# Tuning a three-helix minibinder against a Rathayibacter enzyme

The target is an enzyme related to lactoylglutathione lyase, from an unclassified Rathayibacter; the sequence may be just one domain of it.

Target sequence: MSFTSLRIVTDDLEGLVAFYEKVIGRPAERPAPVFAQFTGAGATLAIAHTATVGMLHGAVAPASNHSVLLEFEVADVDRAFTELGPGSEDVVLAPTTMPWGNRSALVRDPDGNVVNLFSRPARPGPPPTPSSGHDR

Starting design: GEEERKKMFEEIMKAAKKRQKKLLKKIKEKGKKSGDKKKTEKALKELRKLFADLLKFVKKAYKQKNYKLIKRVFLQ

This is the structural model for those sequences.
Amino acid sequence: MSFTSLRIVTDDLEGLVAFYEKVIGRPAERPAPVFAQFTGAGATLAIAHTATVGMLHGAVAPASNHSVLLEFEVADVDRAFTELGPGSEDVVLAPTTMPWGNRSALVRDPDGNVVNLFSRPARPGPPPTPSSGHDR
Amino acid sequence: GEEERKKMFEEIMKAAKKRQKKLLKKIKEKGKKSGDKKKTEKALKELRKLFADLLKFVKKAYKQKNYKLIKRVFLQ
């Protein structure tokens, strides 16, 4: 068993694709006019127009997710947030250092799906004089 | 086999056409509620083009025996 794919169903294919191209930092693959995906070393993120769901008996609807977060570990949360440039109404949490040390920003994509851009604290580099056990 | 793939193609085409009718109806109903005829007509035109492109894609991929691509788009 493997987690192969998460598929977002949308009425706004181009808006969602543009959003996730910024988050992921590369262009989407477009194998079909109503379907885009981001493949890689892990699971695939797919974005499909609601034209593709006719056989799903109404099981999915666009812009109706209230219980799933999409999480992306990024090198620099503040830079990613600034480059993404969300409108104020789409910012759930501006870049914030959490009590456990991670930095996070929570933003909504064009369909209102909540996206967590986060990074873990960098390890301190070796100083000019040796130092161990130092915790910032 | 060939019969199974033809059945898949026919079911996908049928489901896509049924989906088109449903979405066009929703756009028309939303347009009556909002009263914005220009926005409604634009949305209808765009949706009709999207489905025309989708149906053309499915037919072309089927002729090219690219069944994996069709399955990826609709079912996996």
């Amino acid at each position: 068993m493997s987690f192969t794919s998460l598929r977002i169903v949308t009425d706004d294919l181009e808006g969602l694709v543009a959003f996730y191209e910024k988050v992921i930092g590369r262009p989407a693959e477009r194998p079909a006019p109503v379907f885009a995906q981001f493949t890689g070393a892990g699971a695939t993120l797919a974005i499909a127009h609601t034209a593709t769901v006719g056989m799903l008996h109404g099981a999915v609807a666009p812009a109706s997710n209230h219980s799933v977060l999409l999480e992306f570990e990024v090198a620099d949360v503040d830079r990613a947030f600034t480059e993404l440039g969300p409108g104020s109404e789409d910012v759930v949490l501006a870049p914030t250092t959490m009590p456990w040390g991670n930095r996070s920003a929570l933003v909504r994509d064009p369909d209102g799906n909540v996206v967590n851009l986060f990074s873990r604290p960098a390890r301190p580099g070796p100083p000019p004089t040796p130092s161990s056990g130092h915790d910032r | 086999g060939e019969e199974e793939r033809k059945k898949m193609f026919e079911e996908i085409m049928k489901a896509a056409k049924k989906r088109q009718k449903k979405l066009l109806k929703k756009i028309k109903e939303k347009g009556k509620k909002s009263g914005d005829k220009k926005k409604t007509e634009k949305a209808l035109k765009e949706l009709r083009k999207l489905f025309a492109d989708l149906l053309k894609f499915v037919k072309k991929a089927y002729k090219q025996k690219n069944y994996k691509l069709i399955k990826r788009v609709f079912l996996q």

The 76-residue binder touches the target with three helices. On helix 1, A15 and R19 lie along the target's T50–M55 stretch. Helix 2 sets L50, F51, D53, L54 and F57 against target A32–V34, H49 and A51. On helix 3, L69 meets target P31, F74 meets target T52, and R72 and V73 reach the strands carrying target S5, R7, F35 and Q37.

Every structure and outcome here is computed, and none comes from an assay. Each mutant is built on the best design so far and compared with it. Substitutions always refer to the binder.

## 1. What does R19L/L23M/L47V do?

Prediction: binding is about the same, so the starting design stays. Leucine cannot make R19's hydrogen bond to the target's T50 backbone, but it keeps touching target A51 and V53 and adds G54, which may compensate. Positions 23 and 47 contribute little contact before or after.

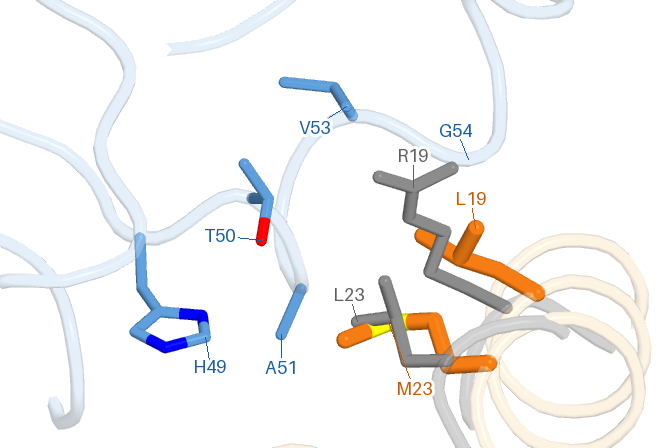
R19L and L23M near target H49, T50, A51, V53 and G54, with old side chains gray, new ones orange and target residues blue. Dashes in these pictures mark polar contacts in a single prediction; the text goes by what most predictions agree on, which may be fewer bonds.

## 2. How does K17R/K39A/F74L fare?

Prediction: this mutant binds worse. Positions 17 and 39 have no lasting target contact, which points to helix 3. Leucine still touches target T52 but may cover it less well than phenylalanine's ring, and binder L69 loses target P31.

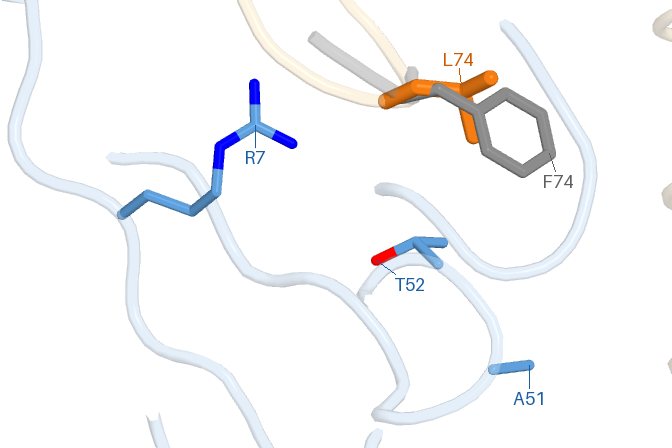
F74L beside target R7, A51 and T52.

## 3. What about E11L/F74N?

Prediction: it binds far worse, and no reliable bound arrangement emerges. E11 only grazed target M55, whereas F74 rested on target T52. Trading that ring for a small polar amide is the likelier cause, though neither change is tested alone.

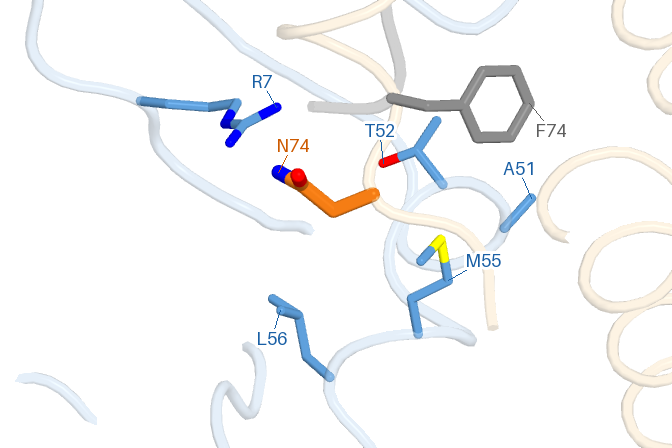
F74N with target R7, A51, T52, M55 and L56.

## 4. What happens with I12L/L50I/R72I?

Prediction: little changes, and the starting design remains. The swaps at 12 and 50 preserve their contacts. I72 gives up hydrogen bonds to target S5 and Q37 but keeps its backbone bond to target R7 and its contact with F35. Removing a positive charge near target R7 may offset the loss.

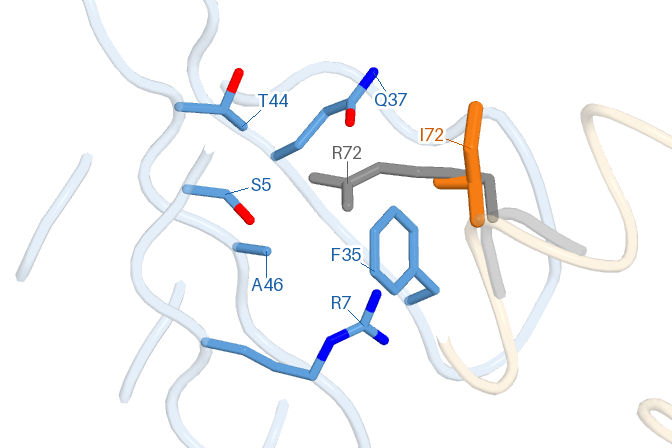
R72I among target S5, R7, F35 and Q37.

## 5. Where does I12M/F57Q lead?

Prediction: binding is far worse, with no dependable placement on the target. Polar glutamine probably makes a poor substitute for the ring lying on target A32 and P33. The change at 12, near target M55, could also contribute.

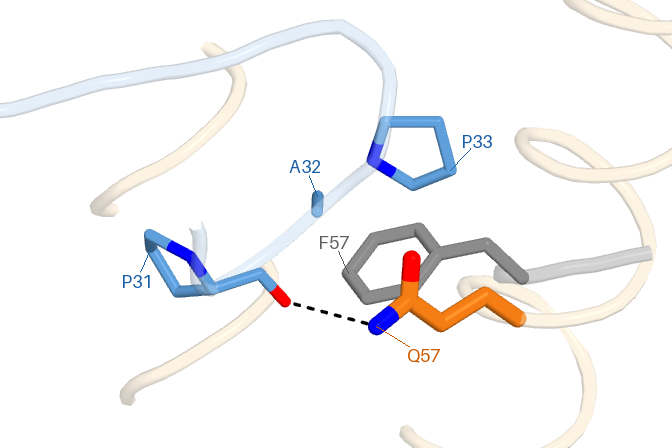
F57Q beside target P31, A32 and P33.

## 6. How does K26R/E29K/F57W compare?

Prediction: it binds better and becomes the best design so far. Only position 57 steadily touches the target, and tryptophan's broader ring plausibly suits target A32 and P33, since prolines stack well against aromatics. Elsewhere, binder V73 gains target T52 and L75 gains target M55, while D53 and L54 each lose a contact.

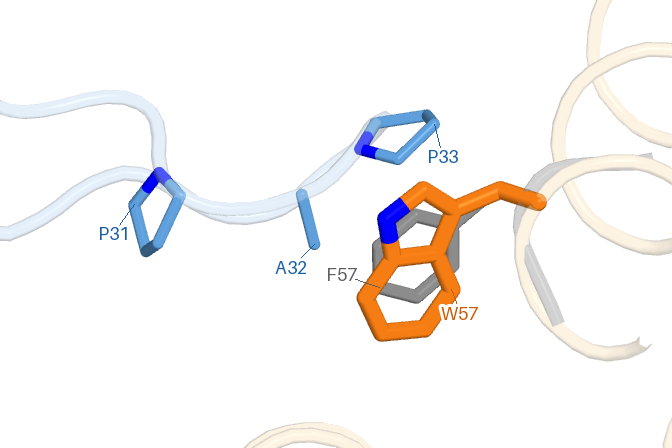
F57W beside target P31, A32 and P33.

## 7. What comes of I12V/R19N/F74Q?

Prediction: the mutant binds worse. V12 grazes target M55, as isoleucine did. N19 hydrogen-bonds to the backbone of target T50 and A51, though it no longer reaches V53. Q74 only brushes target T52, so the missing ring is a plausible cause.

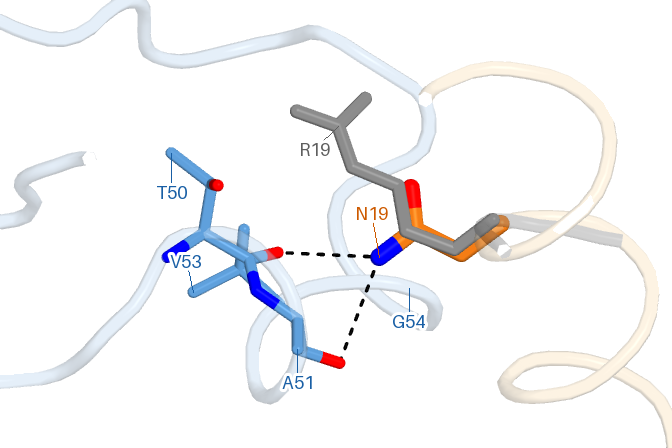
R19N along target T50, A51, V53 and G54.

## 8. What is the effect of I12M/R72F?

Prediction: far worse binding. M12 drifts off target M55, and F72 loses the hydrogen bonds to target S5 and Q37. Those bonds also vanished in mutant 4 without a net cost, so suspicion falls on the ring's bulk or on I12M, which mutant 5 shares.

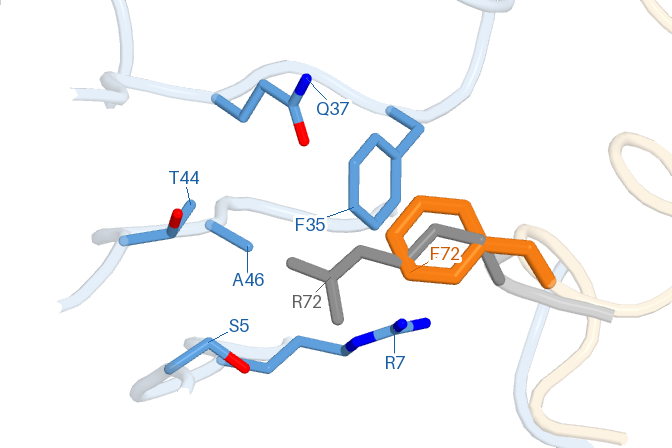
R72F among target S5, R7, F35 and Q37.

## 9. And R19T/F74V?

Prediction: this pair binds worse. T19 loses the hydrogen bond to the target's T50 backbone, and V74 only skims target T52 and M55. Both short, branched side chains seem to fall short of the surface.

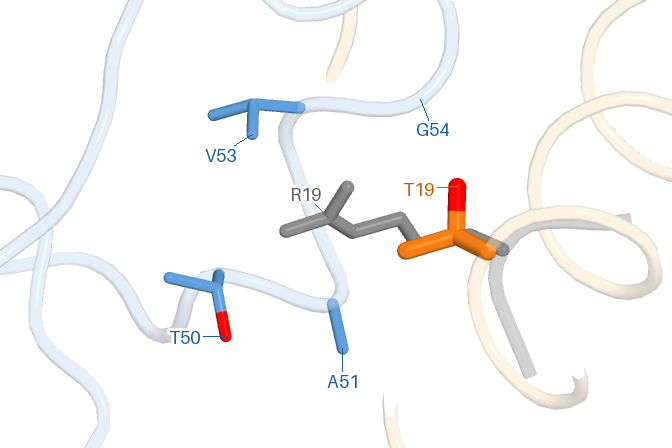
R19T along target T50, A51, V53 and G54.

## 10. What does E11Q/F74Y/L75A change?

Prediction: binding holds about level, and mutant 6 stays the best design so far. Tyrosine keeps a phenylalanine-sized ring on target T52, and Q11 still grazes target M55. A75 shifts from target M55 to L56, while binder Q76 picks up M55.

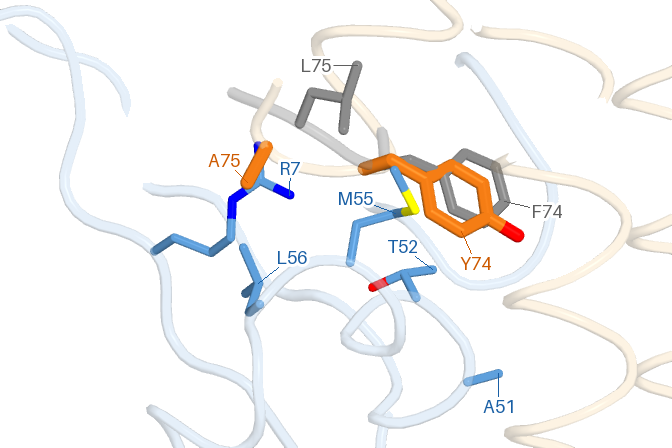
F74Y and L75A near target T52, M55 and L56.

## 11. How does E11R/R19N do?

Prediction: it binds better, and both substitutions are carried forward. R11 settles against target M55, perhaps through its long aliphatic stem. N19 bonds to the backbone of both target T50 and A51, where arginine bonded to T50 alone, and binder L23 gains target T50. R19N also appeared in mutant 7, so that setback probably owed more to I12V or F74Q.

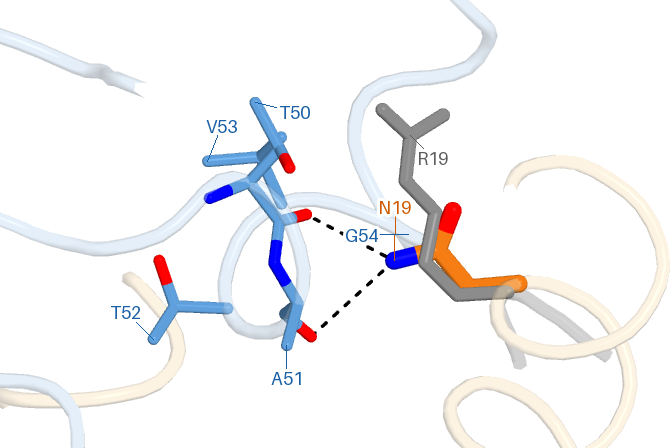
R19N along target T50, A51, T52, V53 and G54.

## 12. What follows from A16T/L50Y/L75I?

Prediction: binding is better, making this the best design so far. Y50 offers a larger, flatter face to leucine's old partners, target V34 and H49. T16 now brushes target A51, while I75 lets go of target R7 and L56. Binder I12 gains target M55 and L54 gains target T52, so the benefit may be spread out.

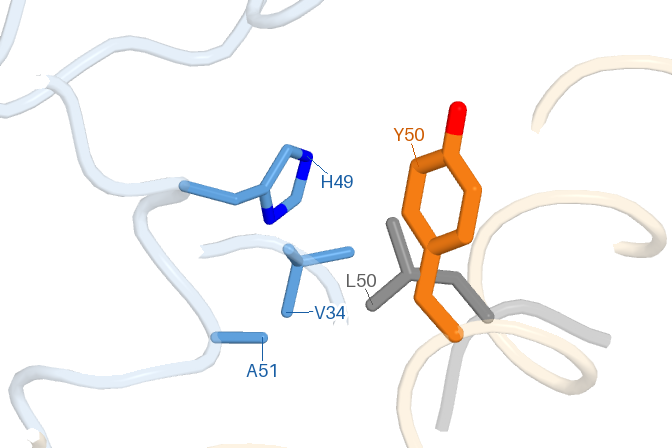
L50Y beside target V34, H49 and A51.

## 13. What about L23F/L69P?

Prediction: this one binds far worse. F23 still touches target T50, but P69 loses target P31. Proline lacks the backbone NH that a helix relies on, so it may also distort helix 3.

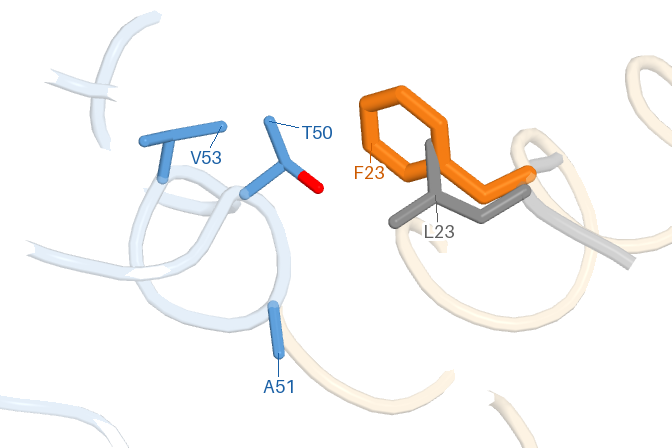
L23F near target T50, A51 and V53.

## 14. How does D53A/V73M turn out?

Prediction: it binds far worse. A53 hardly reaches target P33, which aspartate rested against. M73 keeps the backbone bond to target R7 and the contact with F35, but exchanges target T52 for A32. Binder L69 loses target P31, suggesting that the longer side chain nudges helix 3.

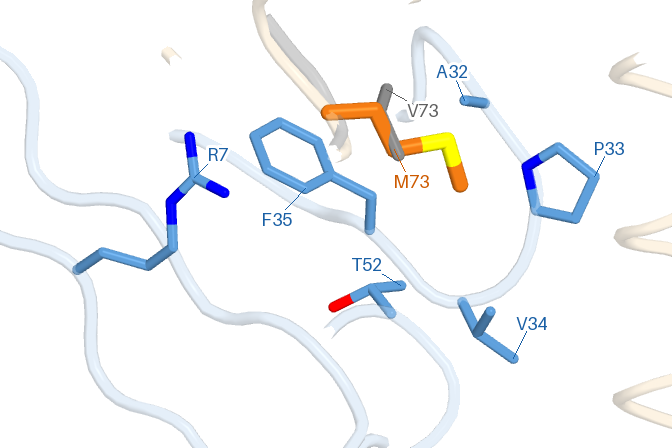
V73M among target R7, A32, F35 and T52.

## 15. What does L23I/F51N/D53E bring?

Prediction: worse binding. I23 stays on target T50, but N51 and E53 keep only glancing contact with target A51 and P33, respectively. Replacing a large hydrophobic ring with an amide probably thins the packing of helix 2.

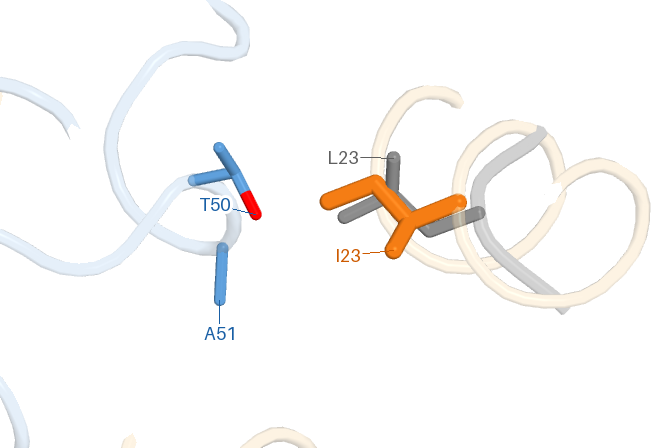
L23I beside target T50 and A51.

## 16. What happens with I12E/L23W?

Prediction: the mutant binds far worse. Charged E12 abandons the hydrophobic side chain of target M55. W23 still touches target T50, but its bulk may displace helix 1: binder A15 loses target G54, and R26 loses a salt bridge it had formed with target D11.

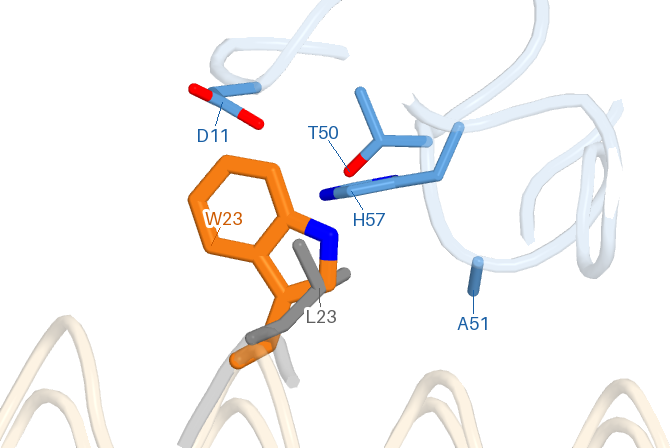
L23W near target D11, T50, A51 and H57.

## 17. How does R11H/L47M/Y50F fare?

Prediction: binding is far worse. H11 and M47 actually sit more firmly on target M55 and H49, and F50 keeps tyrosine's partners, so the local contacts do not explain the drop. As in mutant 16, binder A15 loses target G54 and the R26 salt bridge breaks.

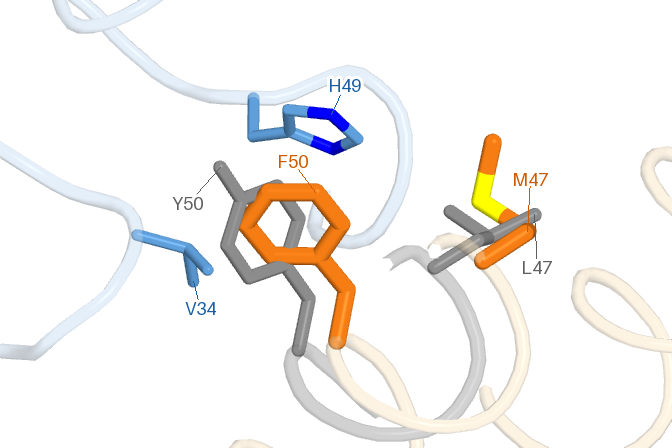
Y50F and L47M beside target V34 and H49.

## 18. Where does L54H/F74W lead?

Prediction: it binds far worse. The more polar H54 keeps target V34 and A51 but loses T52. W74 adds contact with target M55 and a backbone bond to R7, yet binder I12, A15 and V73 each lose a partner. The larger ring may crowd them, although histidine could be equally responsible.

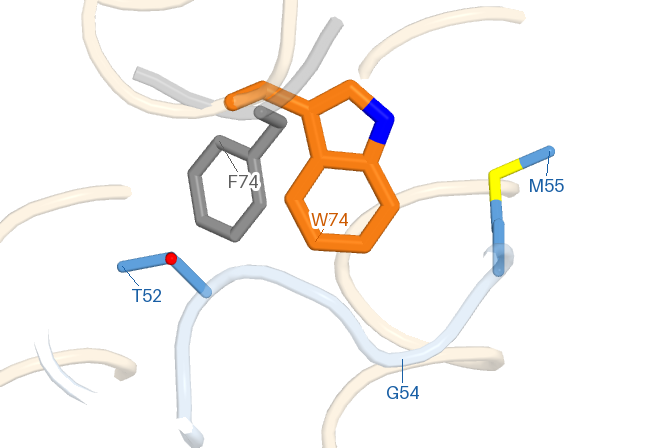
F74W beside target T52, G54 and M55.

## 19. What does R11V/L54I/L69M do?

Prediction: this mutant binds worse. V11 rests on target M55 and M69 keeps target P31, but I54 trades target A51 and T52 for P33. Binder N19 also loses its bond to the target's A51 backbone, hinting that leucine's shape helps seat this region.

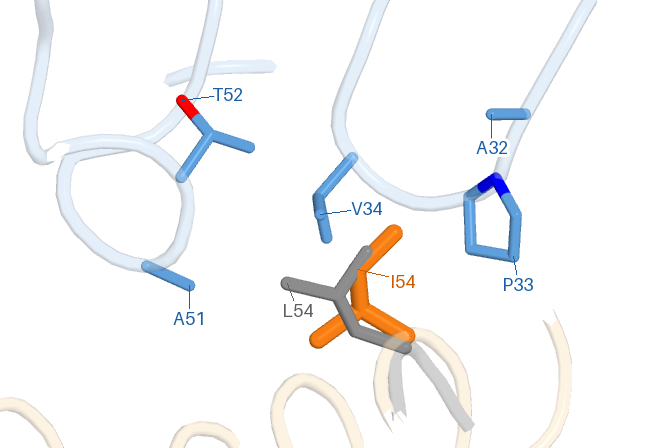
L54I among target P33, V34, A51 and T52.

## The final design

Mutant 12 is the best overall, carrying E11R/A16T/R19N/K26R/E29K/L50Y/F57W/L75I. It is predicted to bind far better than the starting design, with a confidently modelled interface.

Final sequence: GEEERKKMFERIMKATKKNQKKLLKRIKKKGKKSGDKKKTEKALKELRKYFADLLKWVKKAYKQKNYKLIKRVFIQ

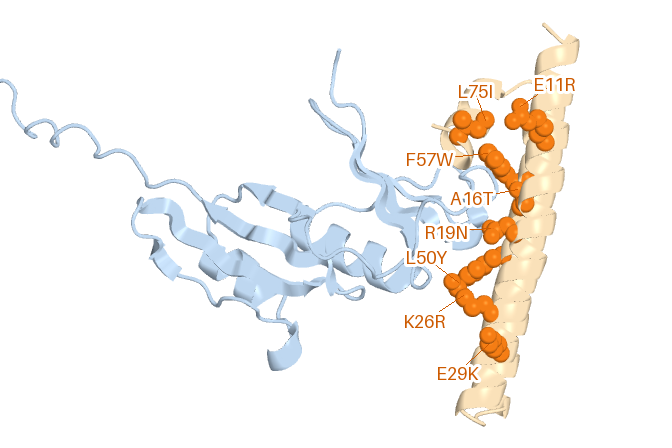
The final complex, with the target pale blue, the binder pale orange and side chains that differ from the start as orange spheres.

## What this target wants

Substitutions always came in groups, so these preferences are inferred. The predictions favor aromatic cover for the target's P31–V34 loop and H49: tryptophan at binder position 57 and tyrosine at 50, supported by F51, D53, L54 and L69.

Along the target's T50–M55 stretch, they favor binder N19 for its two hydrogen bonds to the backbone, with R11, I12, A15 and L23 providing packing. Binder R26 adds a salt bridge to target D11.

On helix 3, they favor phenylalanine or tyrosine at 74 against target T52, and valine at 73 against target F35 and T52. Binder positions 72 and 73 hold target R7 through their backbones, and either arginine or isoleucine appears acceptable at 72.

The predictions argue against methionine or glutamate at binder position 12, aromatics at 23 or 72, and proline at 69. They also disfavor polar replacements at 51, 54 or 57, and anything at 74 that is smaller or much larger than phenylalanine.